Tuning a nanobody against an Enterobacterales cytoplasmic protein

The surface this nanobody covers is made mostly of beta strands, with loops at its margins. It belongs to a cytoplasmic protein from Enterobacterales, and it mixes aromatic and aliphatic side chains with charged ones. Nothing here was measured in an experiment: both structures and binding effects are computational predictions.

Target sequence: MLAEIIKRCLNNDAGCKSIYHSEKIDTQAEVSIVVNLWEINGEITLLLTREDDLIPASDSVCPECWIKWEVLNAEDVGITPRYASFTSECQQNYWLKRHLPLS

Starting nanobody: QVQLVETGGGLVQPGGSLRLSCTASGFTVEDYFMNWVRQAPGKGLEWLSGITEGSGSTYYVDSVKGRFTISRDNAKNTLYLQMNSLQPDDTAVYFCARIINGPGYIRRNSIYWGQGTQVTVSS

Predicted starting complex, target first:
Amino acid sequence: MLAEIIKRCLNNDAGCKSIYHSEKIDTQAEVSIVVNLWEINGEITLLLTREDDLIPASDSVCPECWIKWEVLNAEDVGITPRYASFTSECQQNYWLKRHLPLS
Amino acid sequence: QVQLVETGGGLVQPGGSLRLSCTASGFTVEDYFMNWVRQAPGKGLEWLSGITEGSGSTYYVDSVKGRFTISRDNAKNTLYLQMNSLQPDDTAVYFCARIINGPGYIRRNSIYWGQGTQVTVSS
């Protein structure tokens, strides 16, 4: 389940390894861009891409950003859904709560 | 105008080798995380390998480690995949891919694909 592997990667849980990481600043567009490729238990390859404003709106509790998670393995790896995208961390956190088992 | 053109596919016997090429135009391959992916008949896309912008660090899925080698020639603006010890399971259309690392990423496709080259491993 995609939500489970995203949560594990965000927590730096055992078996989640960042194998590629890039962070770039575009000062003209005033954004940062993060690309991260995760390997989970040597089996799952998961791509994170994220874009944030360098100067977010000062009043916002959950400023807009652009987050995309994509499973890069073939479909027989059994991960569903194969992608998720969010326009804020609040949206991502809400989605994760709804798609994870209650603990 | 961004273009990726894959060449070098063909028919090869099990245990054989092929070298795929991906020639880029409209951008500099050294500036991007460049990748090889494949699609076997009736299957989804499978990421195989990547080479980082600048430093050229390389990454592979476990099933191809030791058999496949990604490389690039910055002077020719070309990405390569050397494939050795090919088996019937390697039969697929092979694509090169560019990950966009500029503004508006989520509002545009994150990956730019070539049209692919067919690799068939059969006795």

Numbering runs sequentially along each chain, without an antibody scheme. At the start, binder F33 in CDR1 and T52, E53 and Y59 in CDR2 gather around target Y20. The third binding loop, CDR3, reaches target T49, E51 and W66, while binder framework residue W47 lies against target L37, T45 and L72. Each mutant is made from the best design so far and compared with it.

Mutant 1. What does F33Y do in CDR1? Prediction: it is expected to reduce affinity. Binder F33 rests against target Y20 and L37, and with tyrosine the nanobody has no reliable placement. The added hydroxyl may be hard to accommodate in this largely nonpolar contact, at least in the starting design.

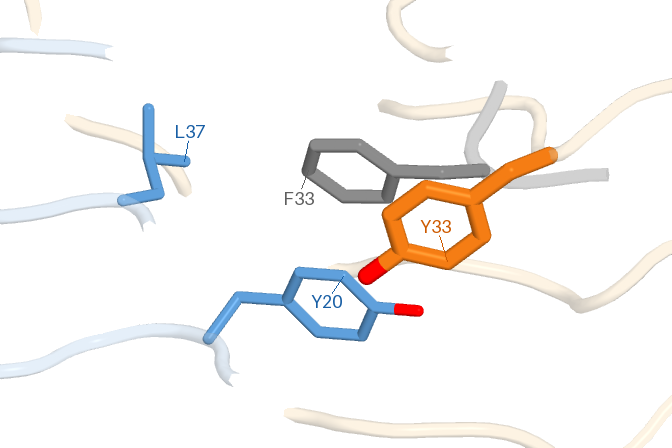
F33Y beside target Y20 and L37, with the old side chain gray, the new one orange and target residues blue. Only one of the repeated predictions is pictured each time, with dashes for its possible hydrogen bonds; only those that persist from model to model count as bonds in the text.

Mutant 2. How does P103N fare in CDR3? Prediction: it scores about the same and is not kept. The proline sits against target D26, A29 and V31, whereas asparagine only grazes target E51, and binder I106 loses touch with target W66. These contacts appear dispensable at this stage.

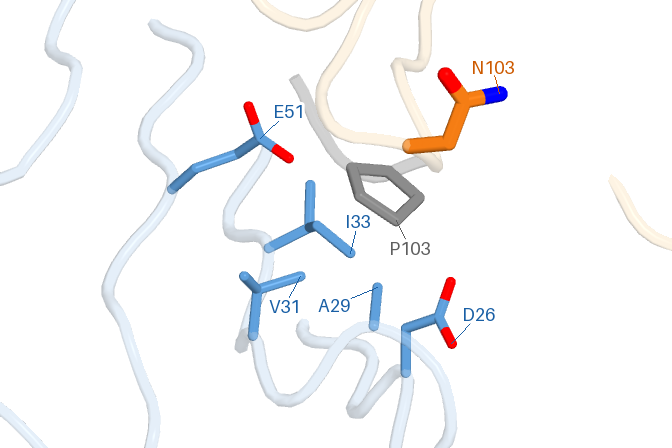
P103N with target D26, A29, V31 and E51.

Mutant 3. What about F33M+P103Y+I111L? Prediction: the mutant scores below the starting design. Binder F33 gives up its ring beside target Y20, a bulky tyrosine replaces the proline beside target A29, and I111 has no stable contact to lose. The resulting pose is uncertain, so the cause stays open.

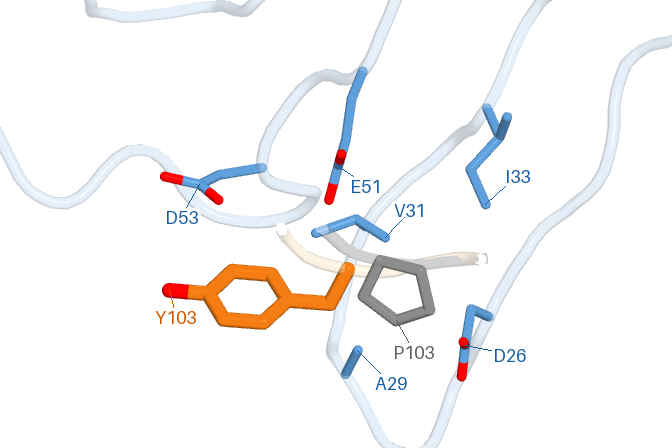
P103Y with target D26, A29, V31 and E51.

Mutant 4. What follows from E53R+I99R+N101Q? Prediction: predicted affinity is lower, with no dependable pose. Beforehand, binder E53 hydrogen bonds to target Y20 and lies against K24, binder I99 meets target L47, and binder N101 brushes target I33. Positive charges beside a lysine and a leucine could both be unwelcome.

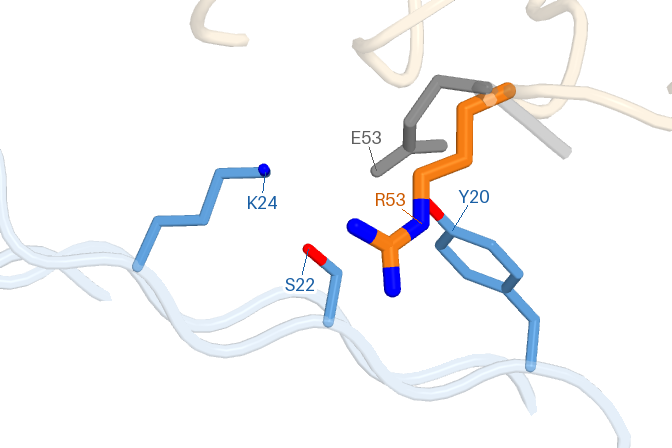
E53R near target Y20, S22 and K24.

Mutant 5. How does the design respond to F33I+T52W+Y59D? Prediction: the combination is expected to reduce affinity. All three original residues touch target Y20, and binder Y59 also hydrogen bonds to the backbone of target I19. Changing size and charge together probably disrupts this cluster, although the new contacts cannot be established.

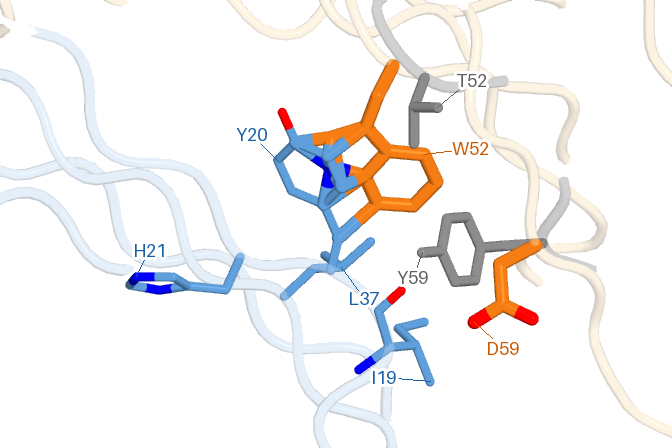
T52W+Y59D with target I19, Y20, H21 and L37.

Mutant 6. Where does E53V+P103R+I106M land? Prediction: it scores below the starting design. Valine cannot make the hydrogen bond from binder E53 to target Y20, and long, flexible side chains replace those touching target A29 and W66. No convincing pose emerges to show which change matters.

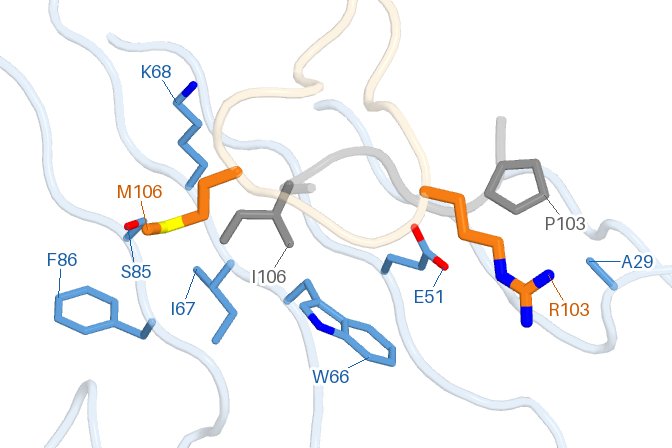
P103R+I106M laid onto the earlier design's pose, near target A29, E51 and W66.

Mutant 7. What is the effect of S110P in CDR3? Prediction: computed affinity is essentially unchanged, and serine stays. Neither residue holds a lasting contact with the target, and the loop seems to tolerate proline's restricted backbone here.

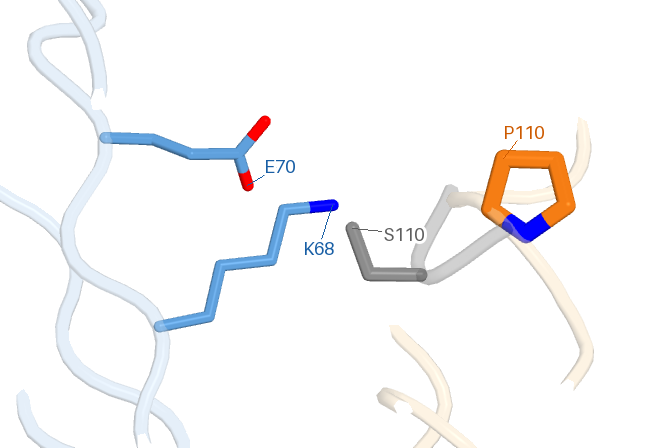
S110P near target K68 and E70.

Mutant 8. What happens with G104S+Y105W+S110R? Prediction: predicted affinity is lower. The backbone of binder G104 hydrogen bonds to target E51, binder Y105 leans on target T49, and S110 has no regular partner. Each mutation adds bulk and might crowd CDR3, but the mutant's placement is too uncertain to confirm that.

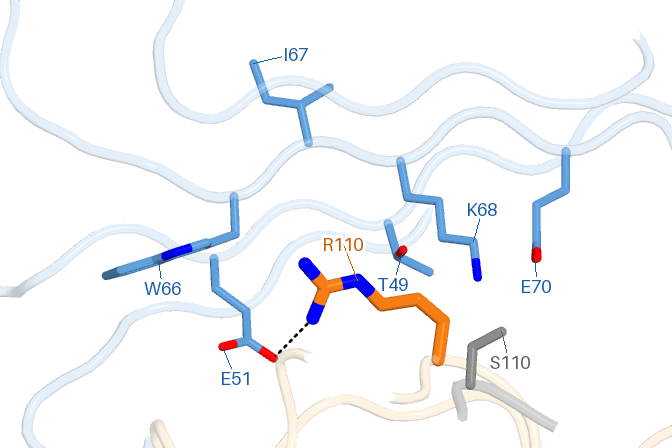
S110R with target T49, E51, K68 and E70.

Mutant 9. How does E30G+T52A+I106P compare? Prediction: it scores roughly level with the starting design and is set aside. Binder position 30 remains unengaged, A52 only skims target Y20, and P106 lacks the isoleucine's contact with target W66. The pose shifts, and binder Y59 loses its hydrogen bond to target I19. The contacts do not explain why these losses cost so little.

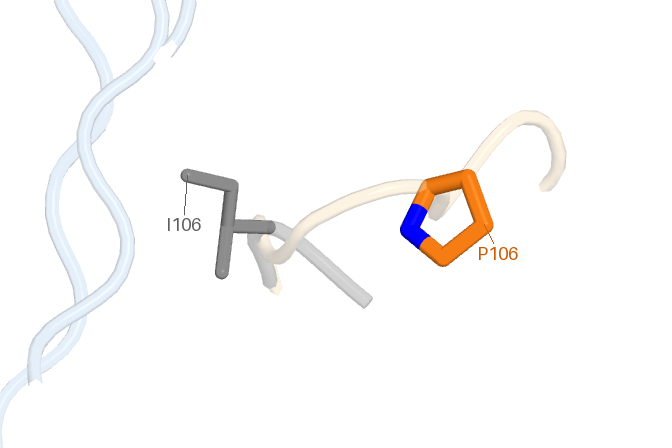
I106P with the old binder laid onto the new pose and no target residue close enough to draw.

Mutant 10. What does Y105V+I106L+R107W do to CDR3? Prediction: predicted affinity is much higher, and this becomes the best design so far. The pose shifts. Binder V105 keeps the contact with target T49 and adds backbone hydrogen bonds to target E51 and K68. Binder L106 touches target K68 as well as W66, while W107 stays against that tryptophan but loses the arginine's salt bridge to target E51. Further along, binder R108 and S110 gain hydrogen bonds to target K68, and binder I111 reaches target L72. A smaller residue at 105 may let the loop settle against the strands, but the three mutations cannot be credited separately.

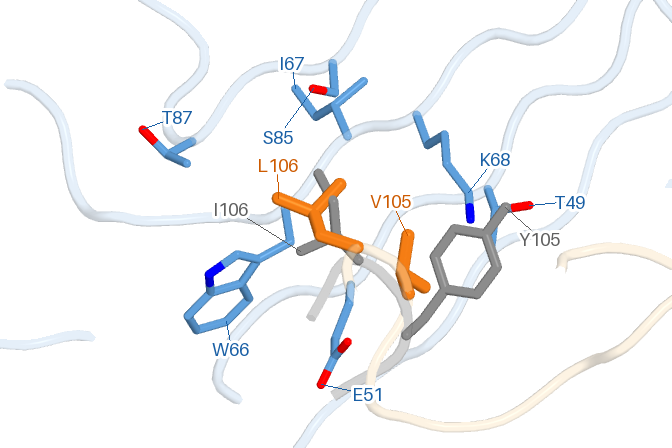
Y105V+I106L with target T49, E51, W66 and K68.

Mutant 11. What comes of I100D in CDR3? Prediction: it is expected to enhance affinity, and it is carried forward. Both side chains merely brush target V35. However, neighboring binder N101 gains a hydrogen bond to target K24, while binder L106 lets go of target K68. The benefit looks indirect, perhaps arising from a change in how the loop sits.

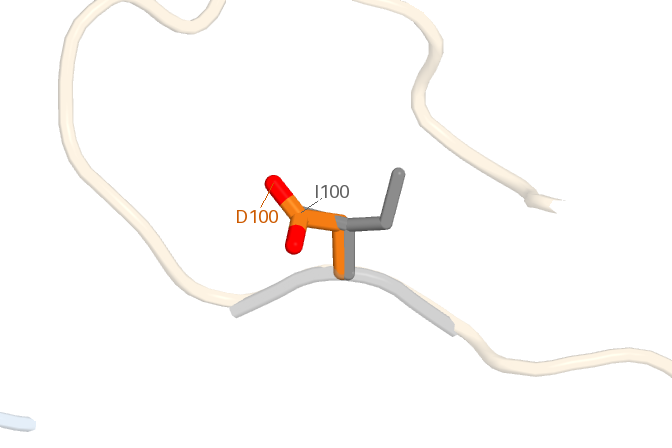
I100D, with no target residue near enough to be shown.

Mutant 12. How does E53V+G102F+P103H turn out? Prediction: it scores far below the best design so far, with no trustworthy pose. Valine removes the group that binder E53 uses to hydrogen bond to target Y20. Binder G102 and P103 lie by target I33, where aromatic rings may not fit, and replacing glycine and proline could also reshape the loop.

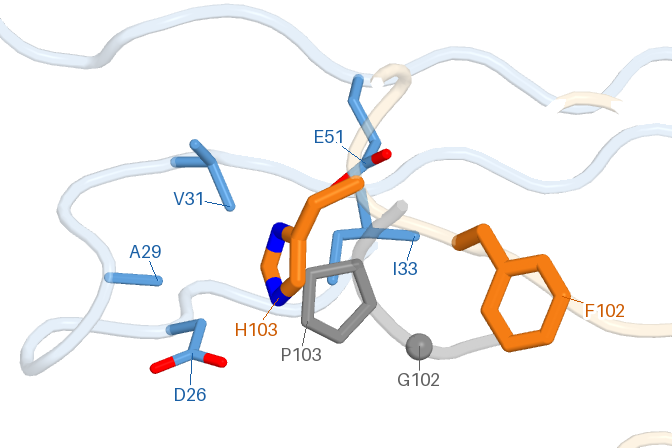
G102F+P103H with target D26, A29, V31 and I33.

Mutant 13. What about F33Y+L106A+W107R? Prediction: it scores above the best design so far and takes its place. Binder Y33 stays against target Y20 and trades contact with L37 for a hydrogen bond to the target's I19 backbone. Where binder L106 touched only target W66, alanine also meets T49, R50 and E51, with a backbone hydrogen bond to E51. Binder W107 has no persistent contact by now, and arginine restores the salt bridge to target E51 and the packing against W66. Binder N101 also gains a hydrogen bond to target Y20. F33Y alone was unfavorable in the starting design, so either its surroundings now suit it or the other mutations outweigh its cost.

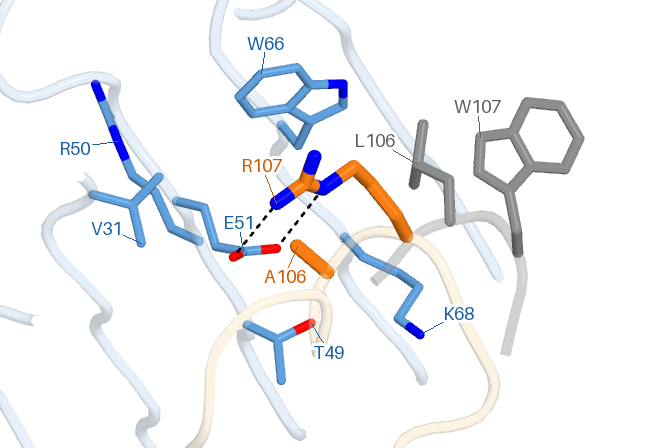
L106A+W107R near target T49, R50, E51 and W66, with the old binder laid onto the new pose.

Mutant 14. What follows from V105A+A106P+R108D? Prediction: predicted affinity is much lower, and the binding arrangement is unresolved. All three original residues make backbone hydrogen bonds, to target E51, K68 or both. Proline has no backbone NH to donate and aspartate reverses the charge at 108, either of which could unsettle this stretch.

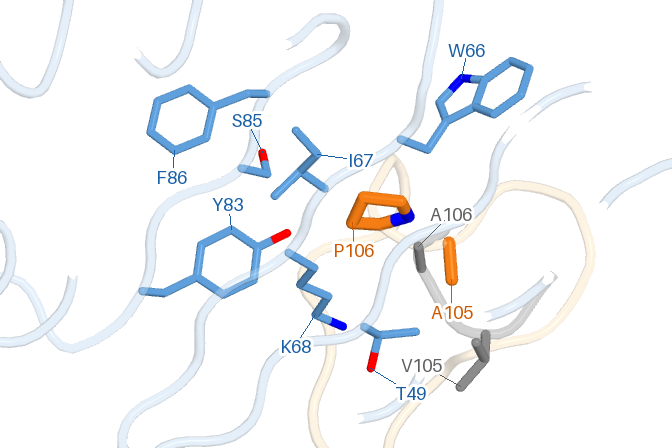
V105A+A106P with target T49, W66 and K68.

Mutant 15. How does S110P behave in the current loop? Prediction: expected affinity stays about the same, so the mutation is not adopted. The serine's hydrogen bond to target E70 gives way to proline resting against target T49. Binder N101 and V105 gain hydrogen bonds to target S22 and T49, respectively, which may offset the loss.

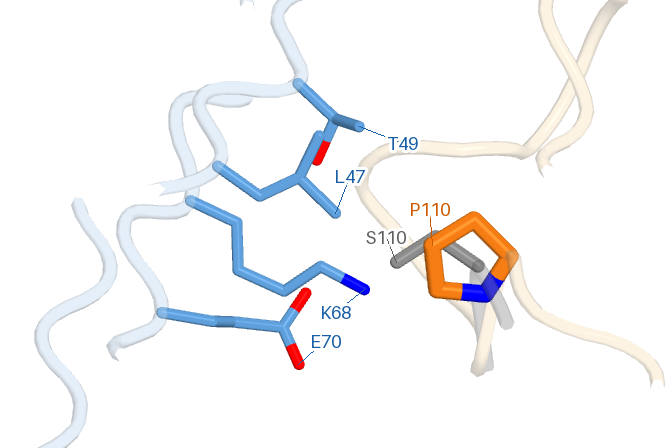
S110P with target L47, T49, K68 and E70.

Mutant 16. What does E30G do on its own? Prediction: it scores about level with the best design so far, and glutamate stays. This CDR1 position has no consistent target contact with either residue, which probably explains the indifference.

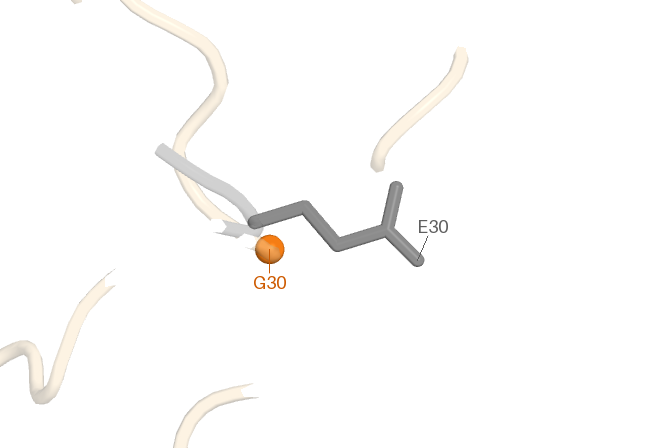
E30G, with no target residue close enough to appear.

Mutant 17. Where does Y59R+I99R+V105Q land? Prediction: it is expected to reduce affinity sharply. Binder Y59 lies against target I19 and now hydrogen bonds to E39, binder I99 lightly touches target V35, L37 and L47, and binder V105 rests on target T49. The mutant cannot be placed reliably. An arginine facing that hydrophobic patch is one plausible cause, but the other mutations may also contribute.

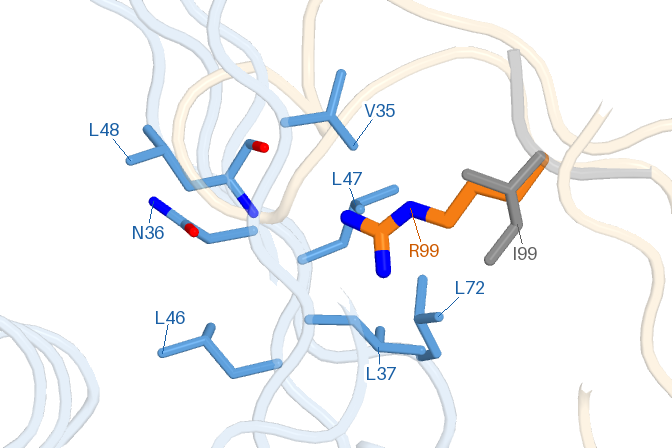
I99R laid onto the earlier design's pose, near target V35, L37, L47 and L72.

Mutant 18. What happens with E53Y+Y59R+N101E? Prediction: it scores far below the best design so far. Binder E101 forms a salt bridge with target K24, where asparagine made hydrogen bonds, and it bonds to target Y20 and S22. But binder positions 53 and 59 lose their hydrogen bonds to target Y20 and E39 and keep only glancing contacts. The pose shifts, taking binder W47 off target T45 and L72 and binder G44 off target D76, while binder G44 and L45 find target G42 and T45. The new contacts apparently cannot repay the wider losses.

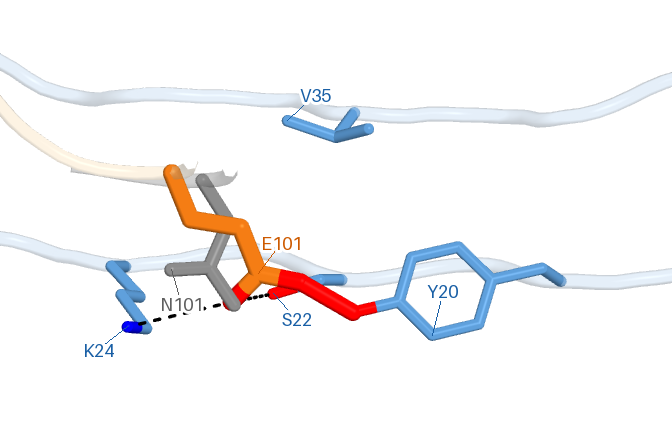
N101E with target Y20, S22, K24 and V35.

Mutant 19. How does Y33F+N101T+A106P compare? Prediction: predicted affinity is much lower. Binder F33 regains target L37 but drops the hydrogen bond to I19. Binder T101 still bonds to target K24 but now only packs against Y20 and V35, and binder P106 keeps alanine's packing without its backbone bond to target E51. Elsewhere, binder W47 trades target L72 for I19, binder I99 meets target L47, and binder S110 releases target E70. Since much of the packing survives, the missing hydrogen bonds are a likely explanation.

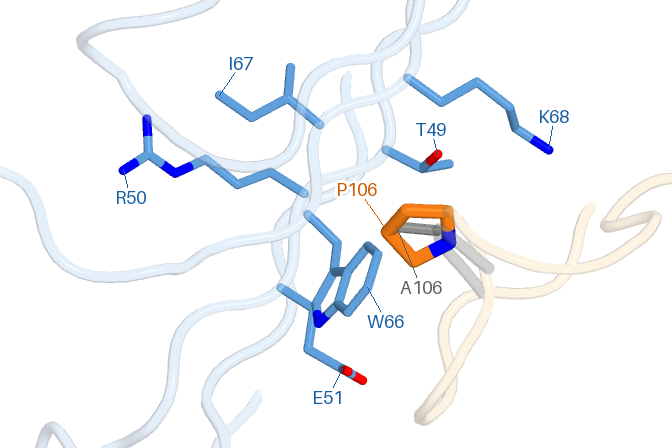
A106P with target T49, R50, E51 and W66.

The best design overall is mutant 13. It differs from the start by F33Y+I100D+Y105V+I106A, with position 107 back to arginine. Its predicted affinity is much higher than the starting nanobody's, and its interface is modelled with confidence.

Final sequence: QVQLVETGGGLVQPGGSLRLSCTASGFTVEDYYMNWVRQAPGKGLEWLSGITEGSGSTYYVDSVKGRFTISRDNAKNTLYLQMNSLQPDDTAVYFCARIDNGPGVARRNSIYWGQGTQVTVSS

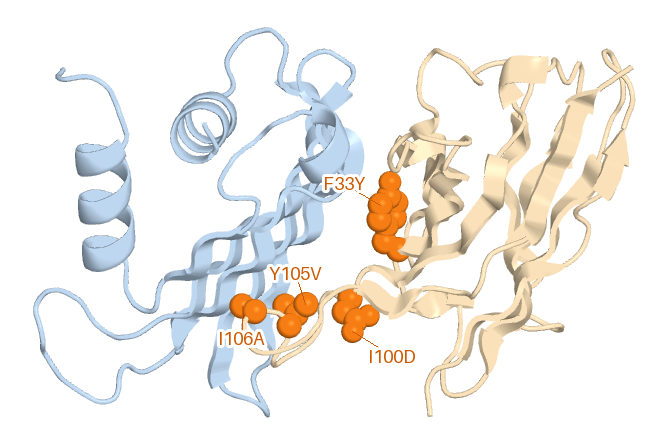
The whole final complex, with the target pale blue, the binder pale orange and side chains that differ from the start as orange spheres.

So what does this target want from a binder? The predictions favor a CDR3 whose backbone, from G104 to R108, lies close enough to hydrogen bond to target E51 and K68. The preferred loop has compact valine and alanine at 105 and 106, followed by an arginine that pairs with target E51 and rests on W66. Those residues arrived in combinations, so their individual shares are unknown. Aspartate at binder position 100 is the only predicted gain traced to a single mutation.

Around target Y20, the predictions favor side chains that can hydrogen bond as well as pack. Binder Y33 bonds to target I19, binder E53 to target Y20, binder Y59 to target E39, and binder N101 to target Y20 and K24. Hydrophobic binder W47 and I111 complete the interface at target L72, while positions 30 and 110 tolerate glycine and proline, respectively.

The predictions argue against arginine at binder position 99, replacing E53 or Y59, aromatic bulk at 102 and 103, and proline at 106 once that backbone bonds to the target. Each of these warnings comes from combined mutations, so they are best read as one tendency: the favored designs keep the polar contacts around target Y20 and leave CDR3 room to lie against the strands.